# Editing a nanobody against a T9SS type A sorting domain

The target was the T9SS type A sorting domain-containing protein from Ignavibacterium sp.

Target sequence: MGKGMITANTSDYHLNENYPNPFNPITKIRFVIPNEVRNLKDFSSQAPRNDNALVTLKVYDILGNEIATLVNEEKPAGVYEVEFNASNLPSGVYIYKLQAGSFIDVKKMILSK

Starting nanobody, numbered sequentially along the chain: EVQLVESGGGLVQPGGSLRLSCAASGVTFSNYDGGWFRQAPGKGREFVATHVNVGGGYRTNYADSVKGRFTISRDNAGNSVYLQMNSLRAEDTAVYYCLFIREGTSPSNRLYYYWGQGTQVTVSS

Predicted complex (target, then binder):
């Protein structure tokens, strides 16, 4: 657990509810990138082990405006936690969206200053 | 099909009170979180209050400008959310919108949200 990776259930992509929620002004968002099963048709002699997925985690307001990008990089399989600091934002409902390959998930969070 | 209908708006003097109602049809409200937002002329829509389920319990949250004056409540049996507005001020003048929102249950969890059509609140002497 203290080894730089939290190994929970890594067999599936997962986007957790943020905590705390409601938050003021800081919350944490946890997500899981599983071990990939490569398409065997892609046999270009590259080993299909654990290619990093491009992961984006973005925050939007309820009107759909993009507010922040918290993650935009390749990530290996694992459990991740990122911090969102909304000090400069008004109270309200915000949406965070995880995209990793073909996986997409969205959740809401409540900023209550 | 989901419809949200706000009611209870009107003209009121400063210091007065109004109670807004938002009644839903086509959904079971107990599966949703509720909220109120408002839009004053020439401004964007801003947060007023929410009544949300967090960790199995409901919490209420308010914009700083309305704390202590406004109270959000819900009636799951009546598929409704309410906003009690006390000690109204001129700056509370706006169209008030209710919001119902919930997360989906699939691996591609989606947000489902519905806005009402709005009810006008005018605070003027």
């Amino acid at each position: 657990m203290g080894k730089g990776m939290i190994t929970a259930n890594t067999s599936d992509y997962h986007l957790n509810e943020n905590y705390p929620n409601p938050f003021n002004p800081i919350t944490k968002i946890r997500f899981v990138i599983p071990n990939e099963v490569r398409n065997l048709k892609d046999f270009s002699s590259q080993a299909p082990r654990n290619d990093n997925a491009l992961v984006t985690l973005k925050v939007y307001d309820i009107l759909g405006n993009e507010i922040a990008t918290l993650v935009n990089e390749e990530k290996p399989a694992g459990v991740y936690e990122v911090e969102f600091n909304a000090s400069n934002l008004p109270s309200g409902v915000y949406i965070y969206k995880l995209q990793a390959g073909s996986f997409i998930d969205v959740k809401k969070m409540i900023l209550s200053k | 099909e989901v419809q949200l209908v706000e009611s209870g708006g009107g003209l009121v003097q400063p210091g007065g009170s109004l109670r807004l109602s938002c009644a839903a049809s086509g959904v079971t409200f107990s599966n949703y979180d509720g909220g109120w937002f408002r839009q004053a002329p020439g401004k964007g829509r801003e947060f007023v209050a929410t009544h949300v389920n967090v960790g199995g319990g409901y919490r209420t949250n308010y914009a700083d400008s309305v704390k202590g004056r406004f109270t959000i409540s819900r009636d799951n049996a009546g598929n409704s959310v309410y906003l009690q507005m006390n000690s109204l001020r001129a700056e509370d003048t706006a169209v008030y919108y209710c919001l119902f929102i919930r997360e989906g249950t699939s691996p591609s969890n989606r947000l489902y949200y519905y806005w009402g059509q709005g009810t006008q609140v005018t605070v003027s002497s």

All structures and effects on binding described here are computational predictions, not experimental measurements.

## 1. N109→H

The first candidate carried N109→H in the nanobody's CDR3, where the asparagine grazed target I104 and V106. The calculation disfavored it, and the starting sequence remained the working design. No reliable binding pose emerged, perhaps because the rigid imidazole ring fitted this part of the loop poorly.

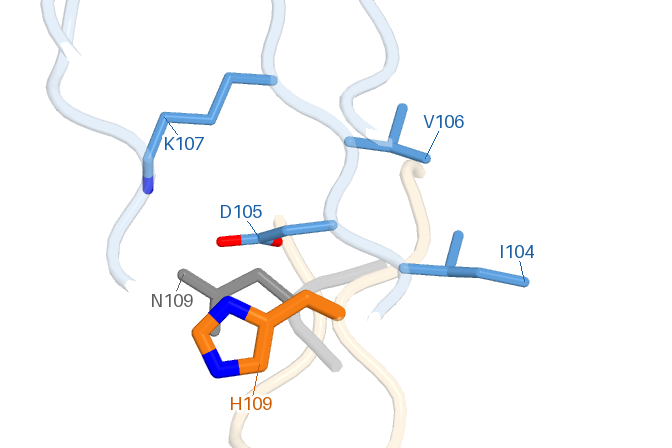
N109→H near target I104, D105, V106 and K107, with the old side chain gray, the new one orange and target residues blue. In every panel, a dashed line is a polar contact in that particular model; the text counts only contacts that most of the models share.

## 2. S108→T

The neighboring CDR3 serine, which lightly touched target I104 and D105, underwent S108→T. This edit was predicted to impair binding and was dropped. The candidate could not be placed confidently on the target. Threonine keeps the hydroxyl but branches next to the backbone, which may have restricted the loop's shape.

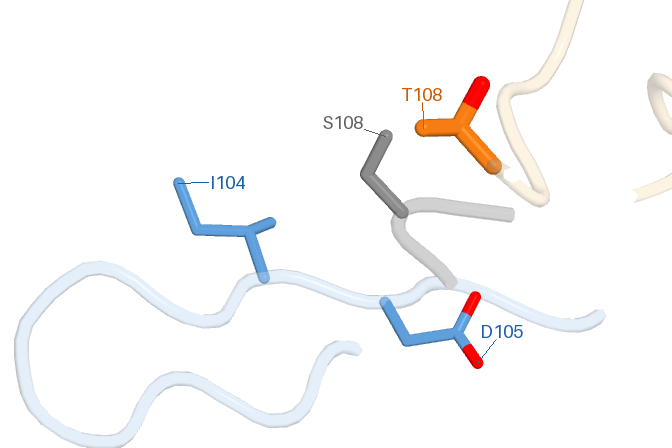
S108→T beside target I104 and D105.

## 3. T50→L

In CDR2, T50→L replaced a threonine that only just reached target V93 and I110. The modelled interface improved, and this candidate became the working design. Leucine packed against both residues, although binder D33 stopped packing against target K108, and binder L111 against target K107. A longer, nonpolar side chain probably filled this hydrophobic patch better.

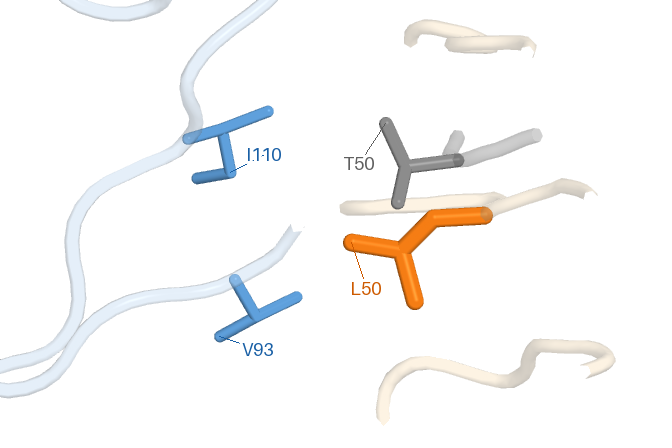
T50→L beside target V93 and I110.

## 4. P107→Y and S108→A

Two CDR3 edits came together, P107→Y and S108→A. The proline rested against target F103 and D105, while the serine made hydrogen bonds involving the backbone with target D105 and V106. The calculation strongly disfavored the pair, which was discarded. No dependable pose was found. Losing proline's rigidity could have disturbed those bonds, but neither edit was tested alone.

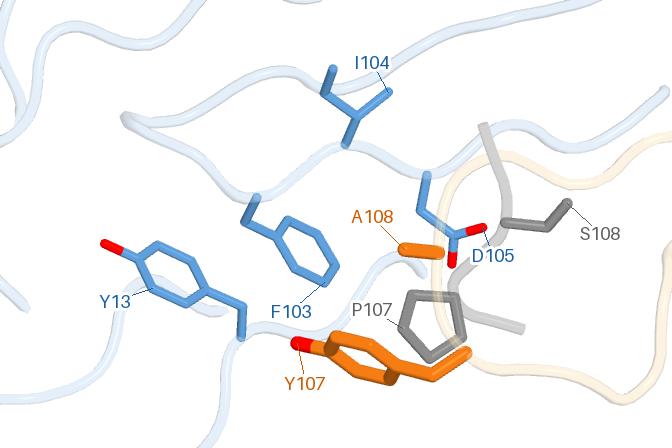
P107→Y and S108→A with target Y13, F103, I104 and D105.

## 5. E103→Y

E103→Y replaced a CDR3 glutamate that lay against target K107 and K108, forming a salt bridge with K108 and a hydrogen bond to its backbone. The modelled interface deteriorated sharply, so glutamate stayed. The candidate had no trustworthy pose. A bulky, neutral ring was probably a poor substitute for a carboxylate beside these lysines.

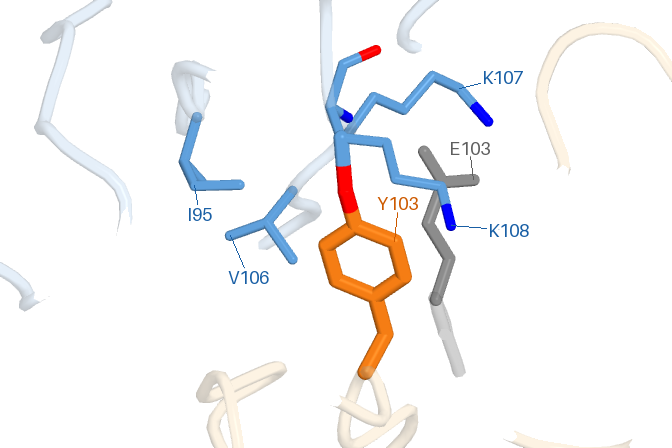
E103→Y near target I95, V106, K107 and K108.

## 6. L111→P

The CDR3 leucine changed by L111→P had packed against target I95 and V106. The edit was predicted to impair binding severely and was rejected. The model gave no convincing placement. Proline has less reach than leucine and constrains the backbone, so it may have lost hydrophobic contact while also distorting the loop.

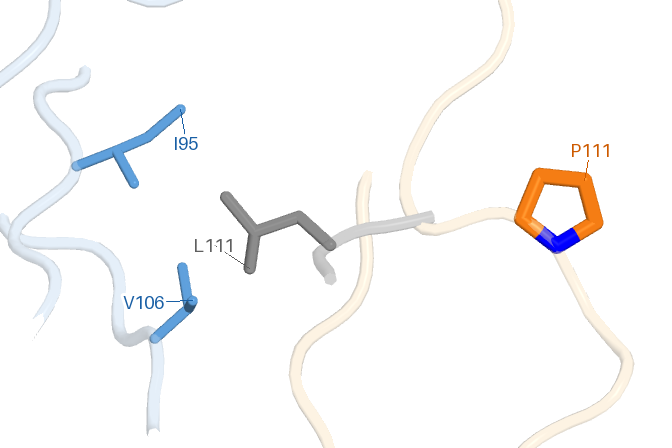
L111→P, laid onto the earlier design's pose, beside target I95 and V106.

## 7. Y113→I

Near the end of CDR3, Y113→I replaced a tyrosine that brushed target I62. The calculation favored this candidate, and it became the working design, now carrying L50 and I113. The isoleucine lightly touched both I62 and I95 of the target. An aliphatic side chain may have suited these nonpolar neighbors, though such faint contacts hardly explained the gain.

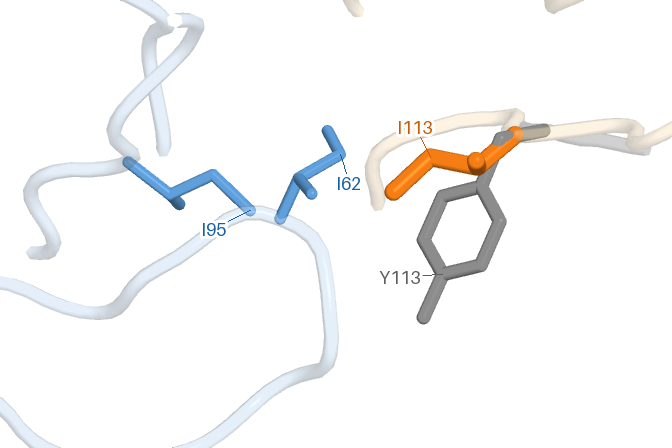
Y113→I near target I62 and I95.

## 8. I101→G

I101→G removed a CDR3 side chain that packed against target K108. The modelled interface deteriorated greatly, and isoleucine was retained. No reliable pose remained. Lysine has a hydrocarbon stem beneath its charged tip, and glycine offered nothing to cover it. The added backbone flexibility may also have loosened CDR3.

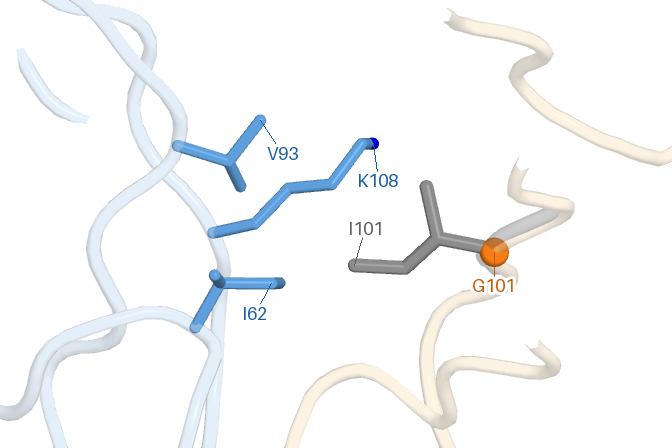
I101→G, laid onto the earlier design's pose, with target I62, V93 and K108.

## 9. N109→D

In the working design, binder N109 packed against target I104, and N109→D gave it a negative charge with little change in shape. The edit was predicted to impair binding and was set aside. Aspartate made no lasting target contact. Binder L111 gained packing against target K108, but the hydrogen bonds from binder S106 to target D105 and from binder S108 to target V106 disappeared. Repulsion from the acidic D105 may have unsettled the loop.

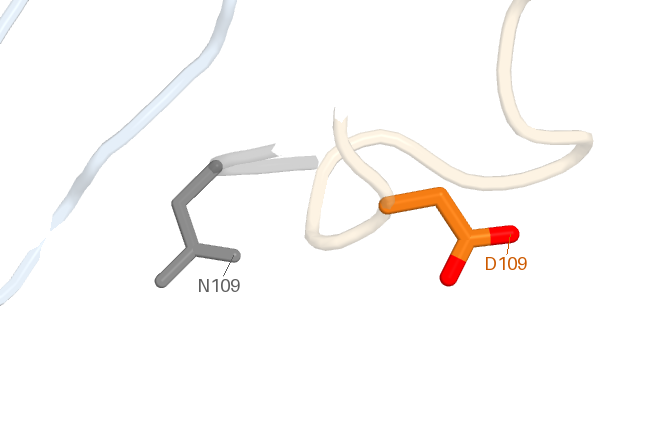
N109→D, with the old binder laid onto the new pose and no target residue close enough to draw.

## 10. E103→D

E103→D shortened the CDR3 glutamate, which packed against target K107 and K108 and hydrogen-bonded to the K108 backbone. The modelled interface was essentially unchanged, and the working design kept glutamate. Aspartate preserved the hydrogen bond and the K107 packing and formed a salt bridge with K108, while binder L111 also reached K107. However, aspartate no longer packed against K108 and sat near the like-charged target E17. These gains and losses may have cancelled.

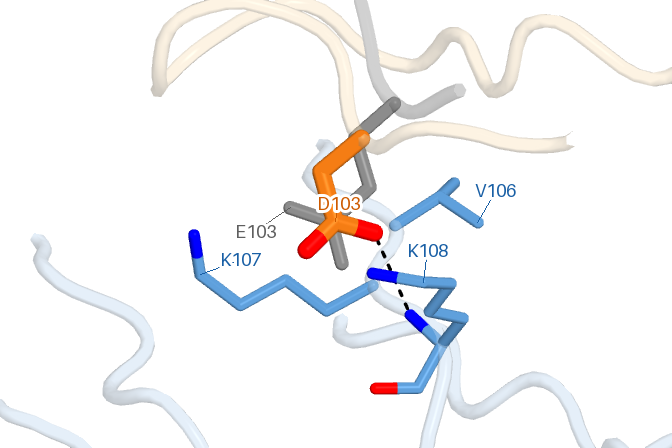
E103→D beside target V106, K107 and K108.

## 11. R110→L

R110→L exchanged a CDR3 arginine that made only glancing contact with target V106. The calculation disfavored the candidate, so arginine stayed. Leucine touched V106 just as faintly, and binder L111 gained contact with target K108. Meanwhile, binder S106 and S108 lost hydrogen bonds to target D105 and V106, and binder P107 left target F103. The arginine therefore seemed to matter indirectly, perhaps by supporting the loop's shape.

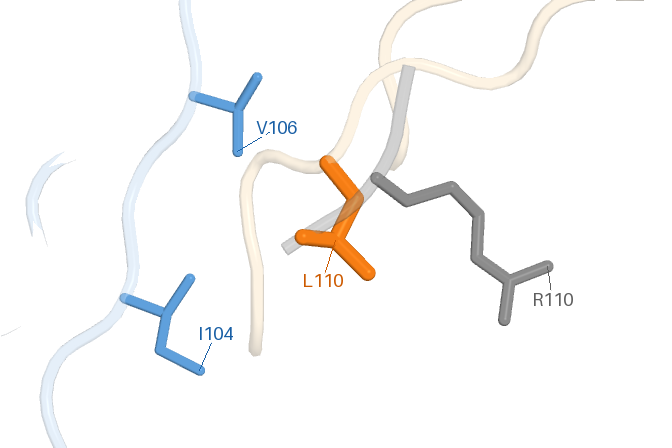
R110→L near target I104 and V106.

## 12. E103→K and P107→T

This candidate combined E103→K and P107→T in CDR3. The glutamate lay against target K107 and K108, bonding to the latter's backbone, and the proline lay against target F103 and D105. A large loss of binding was predicted, and both edits were dropped. Neither new residue held a steady contact. Binder S106 and S108 lost hydrogen bonds, and binder L111 traded target I95 for K107 and K108. Charge repulsion from those lysines and a more flexible loop could both have contributed.

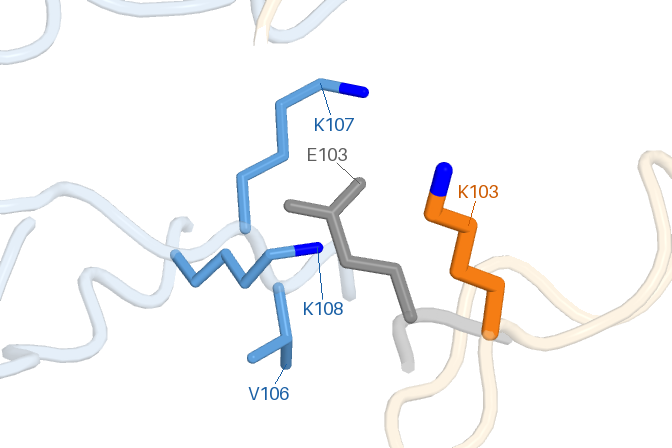
E103→K beside target V106, K107 and K108.

## 13. L50→N

L50→N altered the CDR2 leucine that packed against target V93 and I110. The modelled interface deteriorated markedly, and leucine was kept. The candidate lacked a credible pose. Asparagine is close to leucine in size but polar, so this result, together with the earlier threonine, suggested that the patch called for a hydrophobic surface.

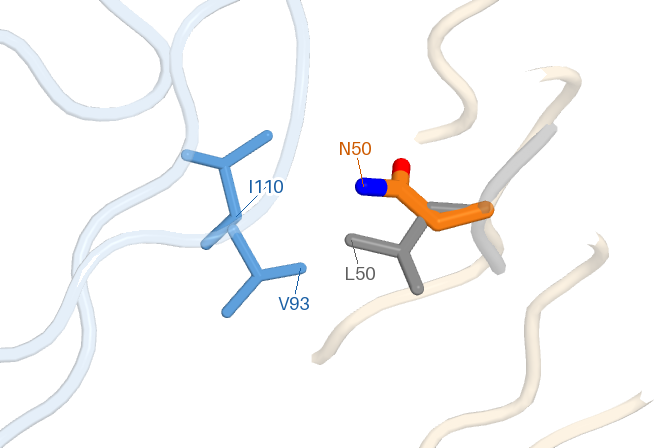
L50→N, laid onto the earlier design's pose, beside target V93 and I110.

## 14. S106→T and L111→V

S106→T and L111→V placed β-branched residues in CDR3, where the serine hydrogen-bonded to target D105 and the leucine packed against target I95 and V106. The pair was strongly disfavored by the calculation and was not adopted. Threonine had no stable contact, whereas valine kept leucine's partners and added target K107. The pose shifted: binder I101 and N109 gained packing, binder N61 and P107 lost some, and the backbone bond between binder S108 and target V106 broke. Either edit might have displaced the loop.

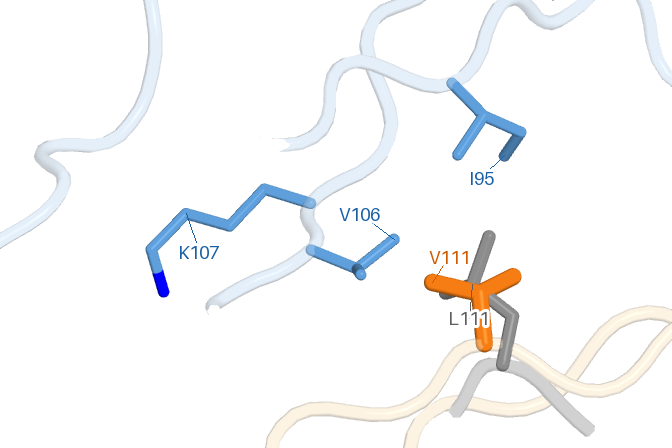
L111→V beside target I95, V106 and K107.

## 15. S108→P and L111→E

The CDR3 edits S108→P and L111→E replaced the serine bonded to target D105 and V106 and the leucine resting on target I95 and V106. Together they were predicted to impair binding greatly, and neither was kept. No pose could be assigned with confidence. Proline lacks a backbone NH to donate, and glutamate brings charge to a nonpolar site, so either could have been responsible.

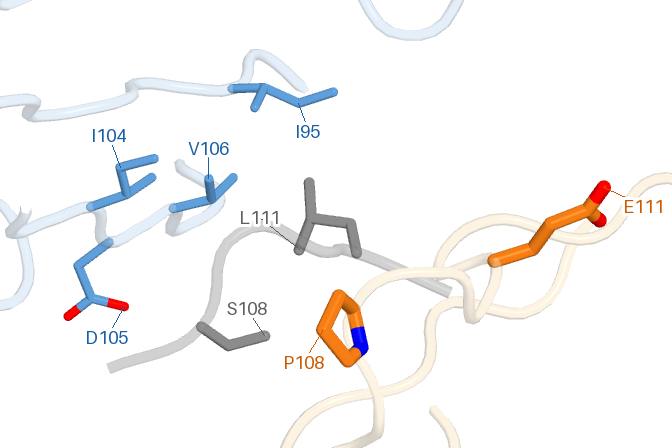
S108→P and L111→E, laid onto the earlier design's pose, with target I95, I104, D105 and V106.

## 16. V52→W and N109→S

V52→W in CDR2 was paired with N109→S in CDR3. The valine packed against target I110, and the asparagine against target I104. The modelled interface improved substantially, and both edits entered the working design. Tryptophan spanned target P22 and I110, serine kept the I104 contact, and binder N61 stopped packing against target S112. The broad indole ring plausibly covered more nonpolar surface, but its contribution could not be separated from the serine's.

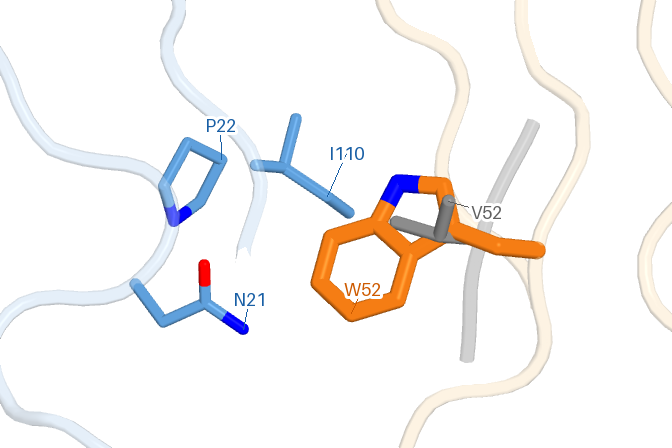
V52→W near target N21, P22 and I110.

## 17. E103→Y and S109→A

E103→Y was next combined with S109→A. In CDR3, the glutamate packed against target K107 and K108 and held K108 by a salt bridge and a hydrogen bond, while the serine touched target I104. The calculation disfavored the candidate, leaving the working design unchanged. Tyrosine hydrogen-bonded to K108 without a salt bridge, and alanine made no steady contact. Binder F37, F47 and W52 gained packing, but binder I101 left target K108, and binder N61 and S106 lost hydrogen bonds. The missing charge was one plausible cause, though both edits may have mattered.

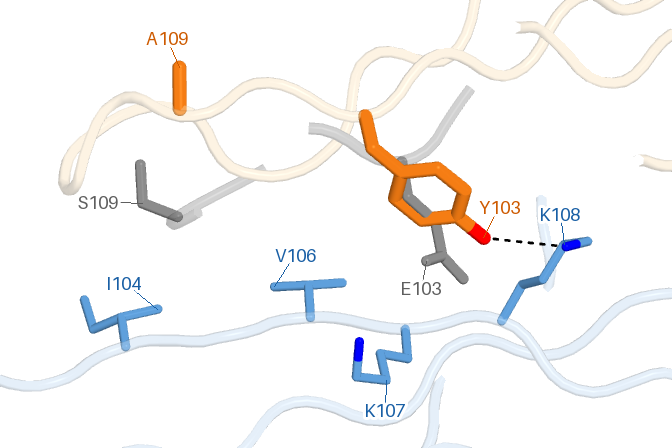
E103→Y and S109→A with target I104, V106, K107 and K108.

## 18. E103→V

E103→V put a small hydrophobic residue in place of the CDR3 glutamate paired with target K108. It was predicted to impair binding and was rejected. Valine packed against target V106, K107 and K108, and binder I113 settled against target I62. Binder I101 and L111 lost packing, and binder N61 lost its hydrogen bond to target S112. Nonpolar contact apparently could not replace the glutamate's salt bridge and hydrogen bond.

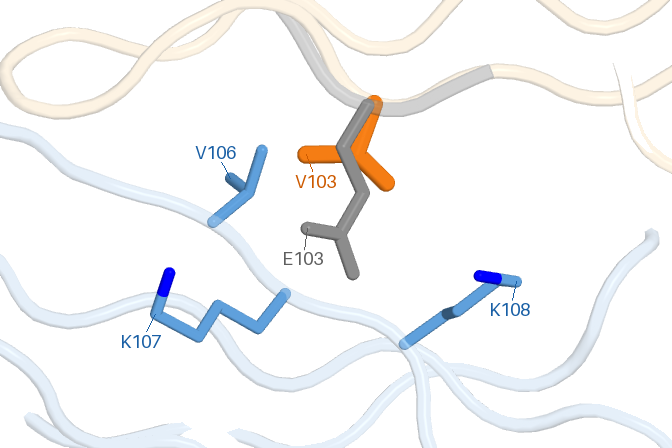
E103→V beside target V106, K107 and K108.

## 19. E103→L

E103→L offered a larger hydrophobic replacement for the same glutamate beside target K107 and K108. The modelled interface deteriorated severely, and glutamate again stayed. Leucine touched the same target residues as valine, and binder I113 again packed against target I62. Binder R59, I101 and S106 lost their respective contacts with target P22, K108 and D105. The absent carboxylate was probably costly again, although the contacts did not clearly explain why leucine fared worse than valine.

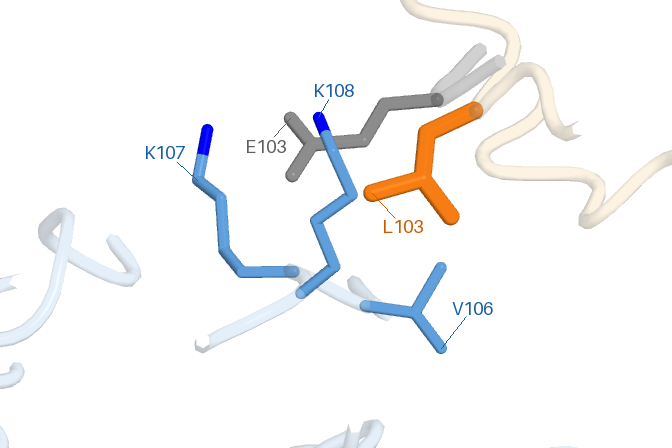
E103→L beside target V106, K107 and K108.

## What the predictions favored

The best design was candidate 16, which carried T50→L, V52→W, N109→S and Y113→I. Its interface was modelled with confidence, and it was predicted to bind far better than the starting nanobody.

Final sequence: EVQLVESGGGLVQPGGSLRLSCAASGVTFSNYDGGWFRQAPGKGREFVALHWNVGGGYRTNYADSVKGRFTISRDNAGNSVYLQMNSLRAEDTAVYYCLFIREGTSPSSRLYIYWGQGTQVTVSS

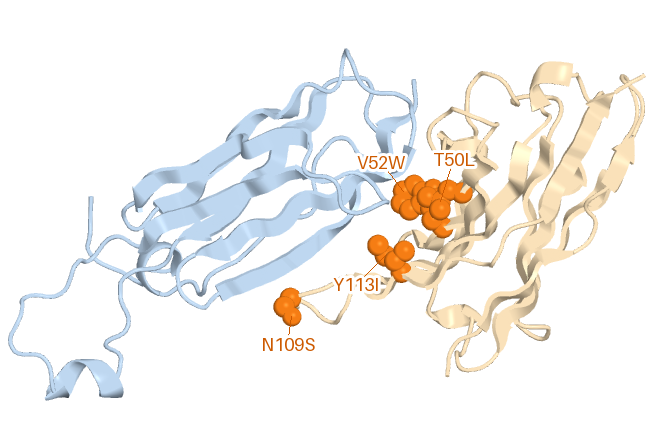
The final complex, with the target pale blue, the binder pale orange and side chains that differ from the start as orange spheres.

The predictions favored hydrophobic cover for the target's nonpolar surface. Binder L50 lay on target V93 and I110, binder W52 on target P22 and I110, and binder L111 on target I95 and V106. Isoleucine was preferred to tyrosine at binder position 113. Framework residues, which were never edited, added packing around target I62, L63, S91 and G92 and a hydrogen bond to target S112.

At target K108, the calculation favored both charge pairing and packing. Binder D33 and E103 supplied salt bridges, while binder I101 lay against the lysine. Only aspartate matched glutamate at position 103.

Along the target strand from F103 to V106, the favored CDR3 kept S106, P107 and S108 for packing and hydrogen bonds, a small polar serine or asparagine at 109, and arginine at 110. The changes to avoid, on these predictions, were a polar residue at binder position 50, glycine at 101, loss of the acid at 103, histidine or aspartate at 109, proline at 111, and edits that disturbed the loop's hydrogen bonds to target D105 and V106.